Target, the tail terminator from Streptomycetaceae: MTEPYLMPDSERIVLEALRTVLPGVRCAVYLPTDWQLALRETGGLVIARRVGGTMKDKRYVDEGMFVVQTYAAARADASLLARRARAGLVRLTFEQWGNTDGYLSRFREATGPFMTTDPMTEAQTDSYRFSANYMIATRPR

Starting design, a 71-residue minibinder: QNYLDEFKKNGFPEIAEELNSKEYKEYLTKEEQLDVFEEVKEFMEVPKYSSEEVIEYAKRTVENVKERYSQ

Structure prediction before any mutation:
Amino acid sequence: MTEPYLMPDSERIVLEALRTVLPGVRCAVYLPTDWQLALRETGGLVIARRVGGTMKDKRYVDEGMFVVQTYAAARADASLLARRARAGLVRLTFEQWGNTDGYLSRFREATGPFMTTDPMTEAQTDSYRFSANYMIATRPR
Amino acid sequence: QNYLDEFKKNGFPEIAEELNSKEYKEYLTKEEQLDVFEEVKEFMEVPKYSSEEVIEYAKRTVENVKERYSQ
């Protein structure tokens, strides 16, 4: 292969990983317009997006900072969902899980899950959010 | 050479023995060996895994590195 290798889409890999470990949970990059319906009709809602990070000196590692936010109708459910998301990402990183583009290679917790408010949902009494920050490295396949 | 000594210093002699085996030396190029070492070393910086788990990770790393370099 003589062409420069494109770093994998780490946000997509992480999102697909979350979908794999959280069956019945809606996972997306942005809060969907039907978020209230999603909370009622699914096992909860996870929003994951890359908010920073660096490509390491080595051309084969991209280390991203990810915010993972979990929503549920009850506080305990949102907390449990956050802990399941963390455990799932740790497990899939150990397994070097990925897609054809790349795989997860390292997981570090920057900030563990804690309850936060979301201005978009704050007025609703049955919407609870936990937020966590993870450093997740991906490598190309 | 230095990479194997580093594994031994960090309390993972089983990993050093595995990666220094004749099988892996014949299977991996020098460049591939360095990449495997680097990835496993980064993984070991999180001390929540047993030696067996790190060896399992190392074996998967070998295959991922080999797949990347196989053309």
């Amino acid at each position: 292969m003589t062409e420069p290798y494109l770093m994998p889409d780490s946000e997509r890999i992480v999102l697909e990983a979350l979908r794999t470990v959280l069956p019945g949970v809606r996972c997306a990059v942005y809060l969907p317009t039907d978020w209230q319906l999603a909370l009622r009709e699914t096992g909860g809602l996870v929003i994951a997006r890359r908010v920073g990070g660096t490509m390491k000196d080595k051309r084969y590692v991209d280390e991203g900072m990810f915010v993972v936010q979990t929503y549920a109708a009850a506080r305990a459910d949102a907390s449990l969902l956050a802990r399941r998301a963390r455990a799932g990402l740790v497990r899939l990183t150990f397994e070097q899980w990925g897609n054809t583009d790349g795989y997860l290679s390292r997981f570090r917790e920057a900030t563990g899950p804690f309850m936060t408010t979301d201005p978009m949902t704050e007025a609703q009494t049955d919407s609870y959010r936990f937020s966590a920050n993870y450093m997740i490295a991906t490598r190309p396949r | 050479q230095n990479y194997l000594d580093e594994f031994k210093k960090n309390g993972f002699p089983e990993i050093a023995e595995e990666l220094n085996s004749k099988e892996y030396k014949e299977y991996l190029t020098k460049e591939e060996q360095l990449d495997v070492f680097e990835e496993v070393k980064e993984f070991m910086e999180v001390p929540k895994y047993s030696s067996e788990e790190v060896i399992e990770y190392a074996k998967r790393t070998v295959e991922n590195v080999k797949e990347r370099y196989s053309q």

The site spans a helical stretch of the target (V90, T93, F94, E95), strand residues (Y103 through R108, R139, P140) and loop residues (K56, V61, Q96, R141). It mixes hydrophobic and polar side chains, many of them positively charged.

All structures and outcomes here come from computation, not from experiment. Each candidate is compared with the working design, the best so far, and substitutions always refer to the binder. The starting design has no dependable predicted placement on the target.

## Candidate 1: T61I

With T61I, in binder helix 5, computed binding goes down. Isoleucine trades threonine's hydroxyl for more hydrocarbon, but neither version docks reliably, so contacts cannot explain the drop. T61 stays.

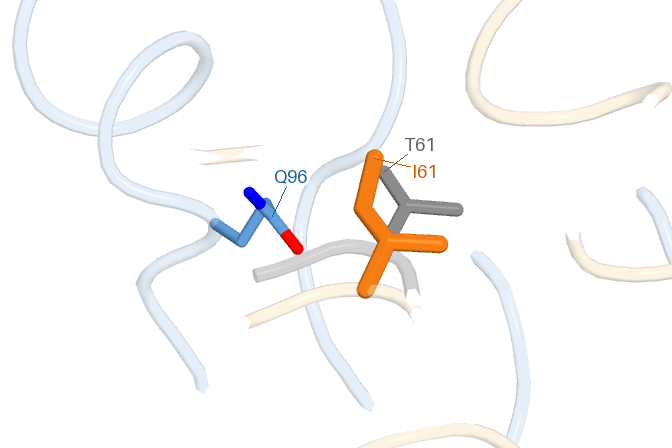
T61I near target Q96, with the old side chain in gray, the new one in orange and target residues in blue. The close-ups each come from a single predicted structure, whose polar contacts are dashed; the text counts only contacts that most of the models share.

## Candidate 2: K9D/F37I/S50T

Together, K9D/F37I/S50T leave computed binding about level. They reverse a charge in helix 1, remove an aromatic ring from helix 4 and add a methyl group in a loop. The binder's placement remains uncertain, and none is kept.

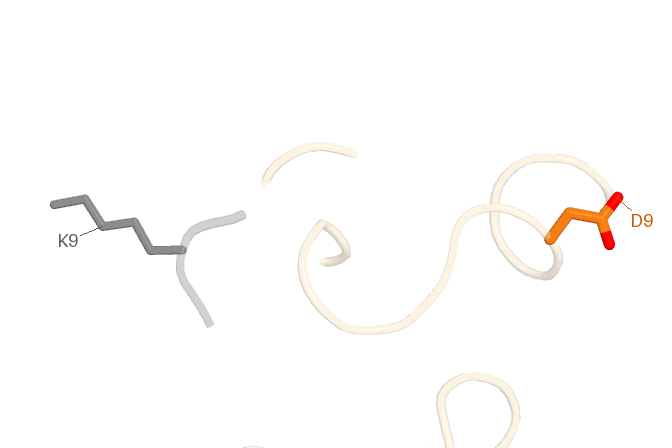
K9D, with the old binder overlaid on the new pose and no target residue near enough to draw.

## Candidate 3: E39H

E39H, in helix 4, scores below the working design. Giving up a negative charge may be costly against an arginine-rich site, though without a reliable pose that is only a guess. E39 remains.

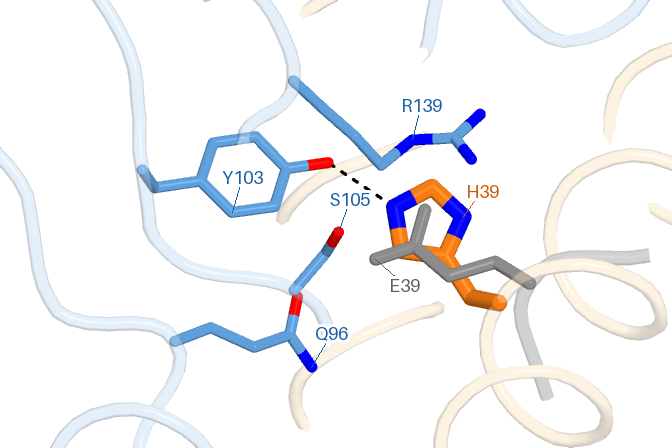
E39H with target Q96, Y103, S105 and R139.

## Candidate 4: E38Y

E38Y makes little difference to computed binding. It also removes an acid from helix 4, so not every negative charge matters equally at this stage. The binder still finds no settled position, and the tyrosine is set aside.

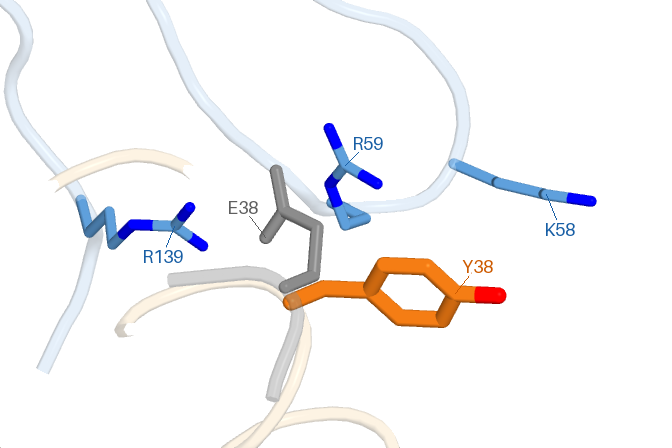
E38Y with target K58, R59 and R139.

## Candidate 5: K48F

The loop substitution K48F scores roughly even with the working design. An aromatic ring can bury hydrophobic surface if it has a partner, but this one makes no consistent contact with the target. It is not adopted.

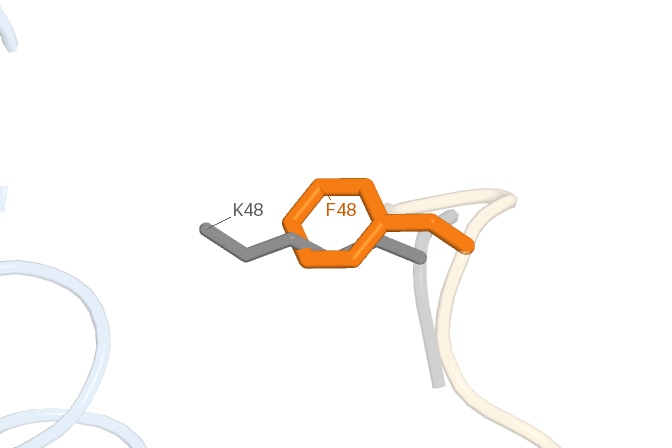
K48F, with the old binder superimposed on the new pose and no target residue within drawing range.

## Candidate 6: S51D/R60K

S51D/R60K is computed to be unfavorable. Both lie in helix 5, where one adds an acid and the other keeps a positive charge but loses arginine's broad hydrogen-bonding group. No trustworthy pose shows which matters, and the starting sequence remains the working design.

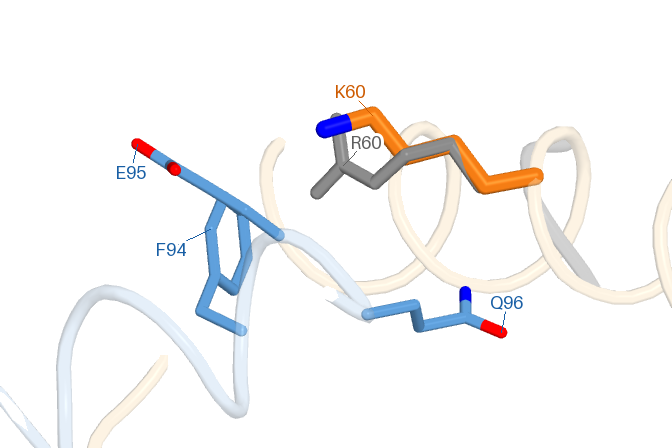
R60K with target F94, E95 and Q96.

## Candidate 7: E42D/V46G

Computed binding goes up with E42D/V46G, both in helix 4, and the binder now takes a defined position. D42 forms salt bridges with target R106 and R139, rests against R106 and also makes a backbone hydrogen bond with it. G46 only grazes target R106 and F107.

The shorter acid may hold its charge at a better distance from the arginines, or glycine may remove obstructing bulk and let the chain turn. The two effects cannot be separated. Both substitutions enter the working design.

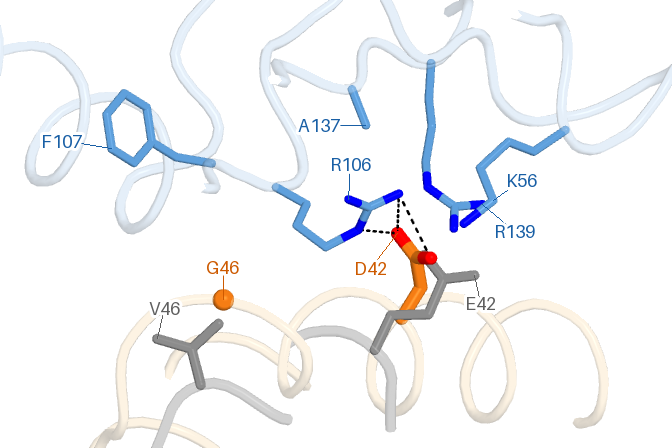
E42D/V46G with target K56, R106, F107, A137 and R139.

## Candidate 8: E38I/E56A/N64D

E38I/E56A/N64D scores far below the working design, and the defined pose is lost. Beforehand, binder E38 forms a salt bridge with target R139. In helix 5, E56 lies against target F94, while N64 touches target Y103 and hydrogen-bonds to R141.

Isoleucine cannot form a salt bridge, alanine has little reach, and aspartate lacks asparagine's hydrogen-bond donor. Any of these could contribute, and all are discarded.

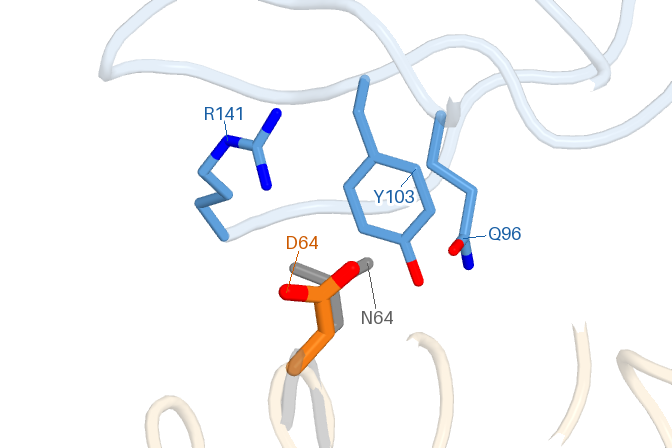
N64D with target Q96, Y103 and R141.

## Candidate 9: E45W/Y49V

Computed binding falls sharply with E45W/Y49V, and docking becomes unreliable. E45, in helix 4, only brushes target K56, R106 and R108, but tryptophan puts a bulky, uncharged ring in that positive neighborhood. Loop residue Y49 leans on target F94, which valine may be too short to reach. Either could be responsible, and neither is kept.

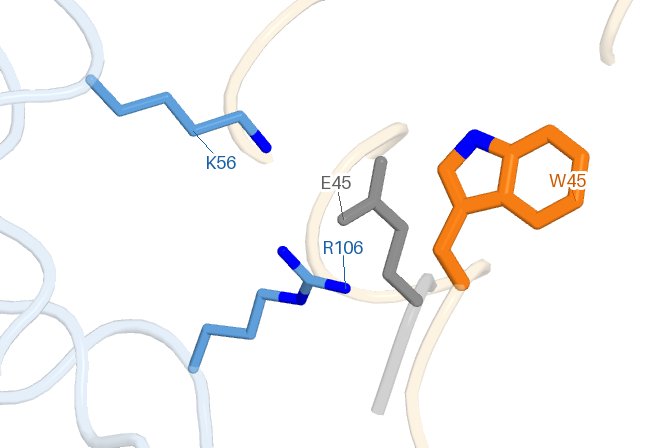
E45W with target K56 and R106.

## Candidate 10: Y57V/Q71D

Y57V/Q71D is computed to be strongly unfavorable, leaving no dependable pose. Y57, in helix 5, contacts target F94 and Q96 and hydrogen-bonds to the backbone of S105, whereas terminal Q71 just skims target R141. Valine may fill too little of the space beside F94, although the accompanying aspartate cannot be ruled out. The working design is unchanged.

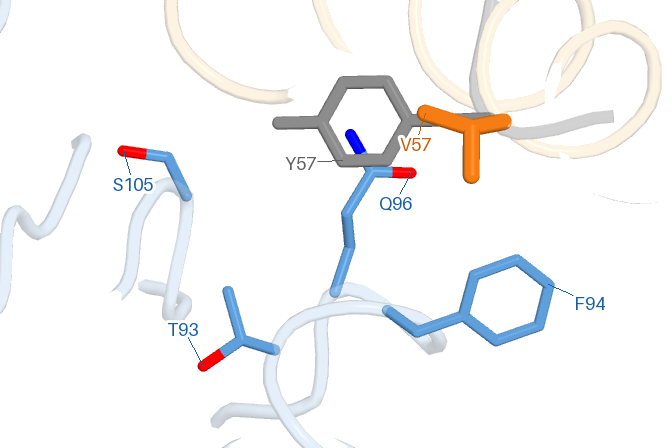
Y57V with target T93, F94, Q96 and S105.

## Candidate 11: E53D/R68K/Y69K

With E53D/R68K/Y69K, all in helix 5, computed binding drops steeply and the placement becomes uncertain. In the working design, E53 touches target F94. R68 lies along target Y60 and R141 and hydrogen-bonds to the backbone of P140, while Y69 hydrogen-bonds to target Y60.

The first two substitutions preserve charge but alter reach and shape, and the third adds positive charge near a basic surface. Their individual costs are unknown, and the set is dropped.

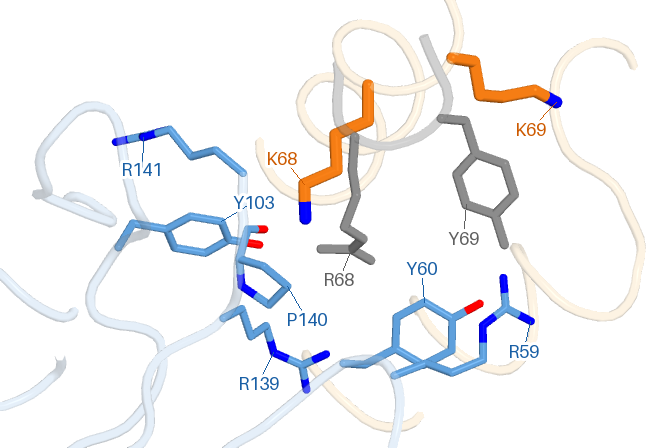
R68K/Y69K, overlaid on the earlier design's pose, with target R59, Y60, Y103, R139, P140 and R141.

## Candidate 12: P47W

P47W scores above the working design. Proline at this loop position hardly reaches target V90 and F107, whereas tryptophan settles against both. Its broad ring plausibly covers hydrophobic surface that proline leaves exposed.

Nearby, binder F43 gains contact with target T93, and Y49 both touches V90 and hydrogen-bonds to its backbone. The gain comes despite lost hydrogen bonds from binder N64 to target R141 and from R68 to the P140 backbone. W47 is carried forward.

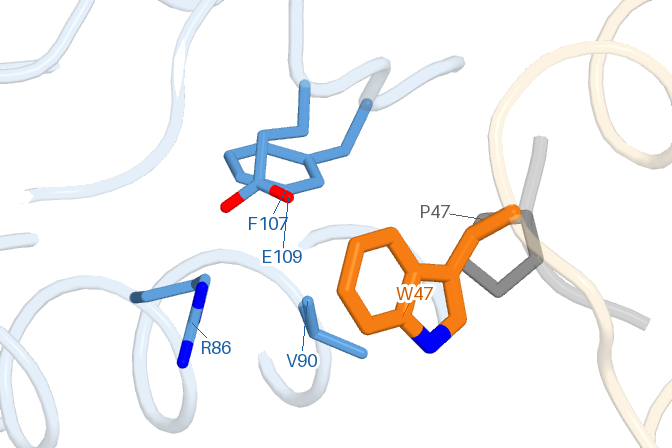
P47W with target R86, V90, F107 and E109.

## Candidate 13: Y57I

Y57I is computed to be favorable. Isoleucine keeps the contact with target F94, gives up tyrosine's hydrogen bond to the S105 backbone and makes a backbone hydrogen bond with Q96. Binder F43 now reaches target Q96 and S105, and N64 regains its bond to R141. Meanwhile, binder E39 loses contacts with Q96 and Y103, and Y49 loses its bond to V90.

Removing the tyrosine ring may give F43 room to settle. Smaller is not necessarily better, since the candidate carrying valine here fared poorly, albeit with another substitution and a different background. I57 joins the working design.

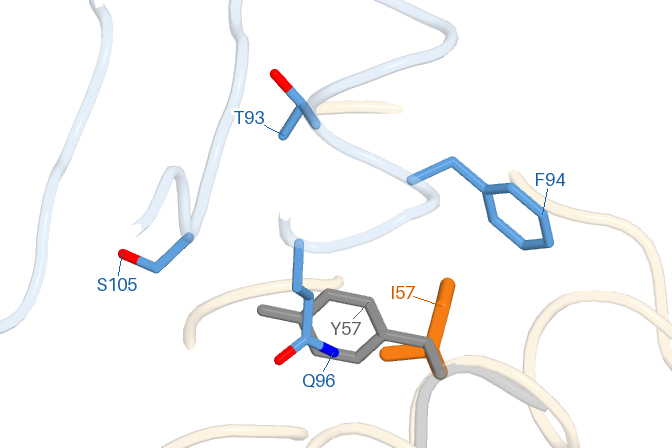
Y57I with target T93, F94, Q96 and S105.

## Candidate 14: F43L

F43L, in helix 4, sends computed binding far down. Leucine still meets target T93, F94 and Q96 but no longer reaches S105. Binder Y49, E53 and E56 all lose contact with F94, and new contacts from E45, W47 and R60 evidently do not compensate.

The flat phenylalanine ring seems to support the arrangement of its neighbors around target F94, something hydrophobicity alone does not supply. F43 stays.

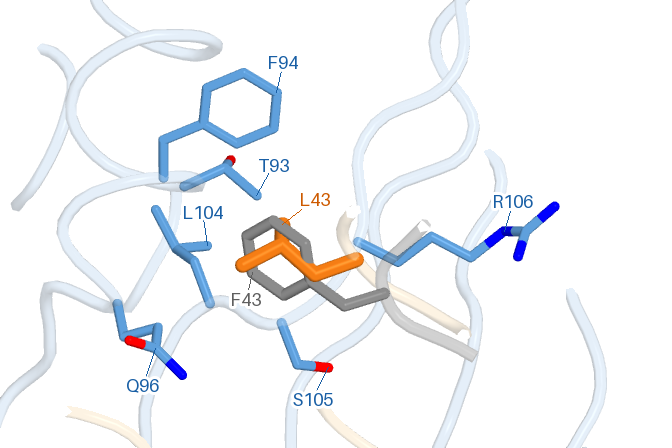
F43L with target T93, F94, Q96, L104, S105 and R106.

## Candidate 15: F43L/I57Y

F43L/I57Y scores below the working design, though by less than F43L alone. Leucine touches only target T93 and F94, while the restored tyrosine contacts F94 and Q96 and hydrogen-bonds to Q96. Binder E45 gains a salt bridge with target R106, but E39 loses its bridge to R139 and N64 leaves Y103.

Tyrosine may partly refill the space opened by leucine, suggesting that these positions share room at the interface. The working design keeps F43 and I57.

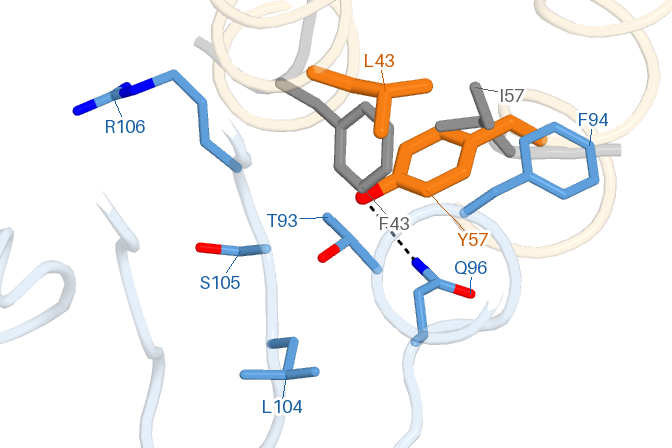
F43L/I57Y with target T93, F94, Q96, L104, S105 and R106.

## Candidate 16: D35N/Y69M/Q71N

With D35N/Y69M/Q71N, computed binding goes up. None of the new side chains touches the target consistently, so D35's glancing contact and Y69's hydrogen bond, both with target R59, disappear. Elsewhere, binder D42 adds a salt bridge to target K56, and I57 loses its backbone bond with Q96.

The new bridge may help, but the contacts do not clearly explain the gain or single out a substitution. All three are kept.

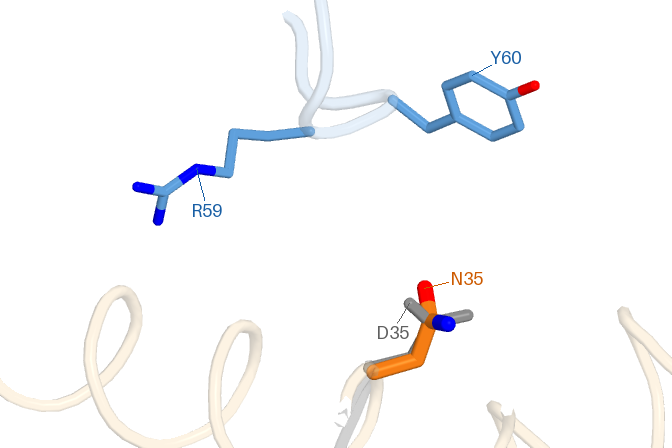
D35N with target R59 and Y60.

## Candidate 17: E38R/E67D

E38R/E67D is computed to be highly unfavorable. Binder position 38 only grazes target R139 before and after, and position 67, in helix 5, loses a faint contact with target R141. More centrally, binder D42 loses its bridge to K56 and F43 separates from F94.

Arginine beside a positive patch may push the binder out of position, though E67D could contribute too. Neither is retained.

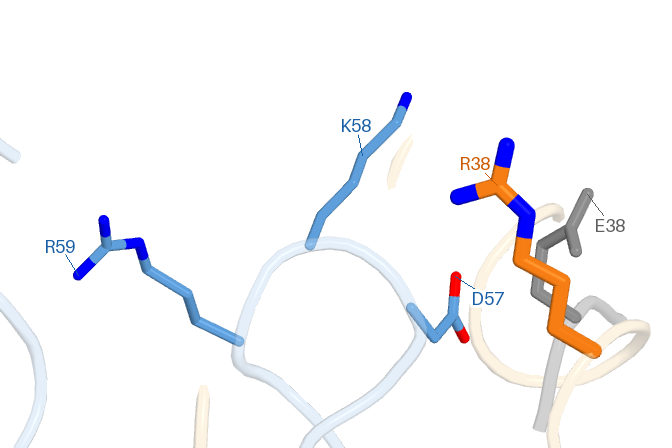
E38R with target D57, K58 and R59.

## What this target wants

The best design is candidate 16, which carries D35N/E42D/V46G/P47W/Y57I/Y69M/Q71N. It scores far above the start and has a confidently predicted interface.

Final sequence: QNYLDEFKKNGFPEIAEELNSKEYKEYLTKEEQLNVFEEVKDFMEGWKYSSEEVIEIAKRTVENVKERMSN

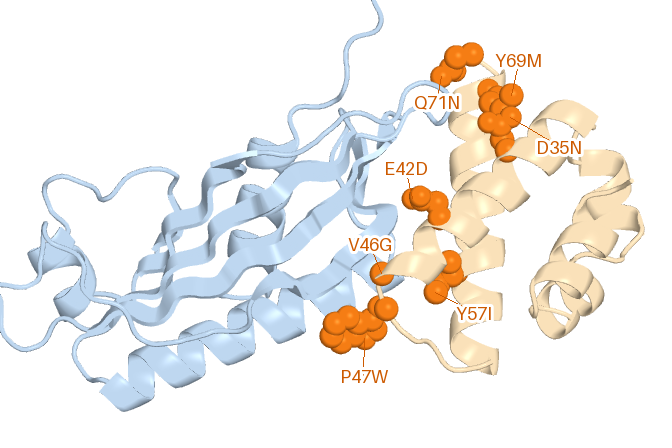
The final complex, with the target in pale blue, the binder in pale orange and side chains that differ from the start as orange spheres.

The predictions favor close packing around target F94. That means phenylalanine at binder position 43, which also covers target T93, Q96 and S105, paired with isoleucine at 57. Binder Y49, E53, E56 and R60 complete the surround, with even the charged residues serving as packing surfaces. A large aromatic at 47 suits target V90 and F107.

The basic patch favors acids, with binder D42 bridging target K56, R106 and R139, and E39 pairing with R139. D42 is supported only together with G46. Along helix 5, the modelled interface uses hydrogen-bonding side chains: binder R60 to the target F94 backbone, T61 to Q96, N64 to R141 and R68 to Y103.

The clearest substitution to avoid is leucine at 43, and the early predictions also disfavor isoleucine at 61 and histidine at 39. Combined substitutions give less specific warnings against shortening binder residues 49, 53 and 56, using valine at 57, replacing R60 or R68 with lysine, and adding positive charge near the target's arginines.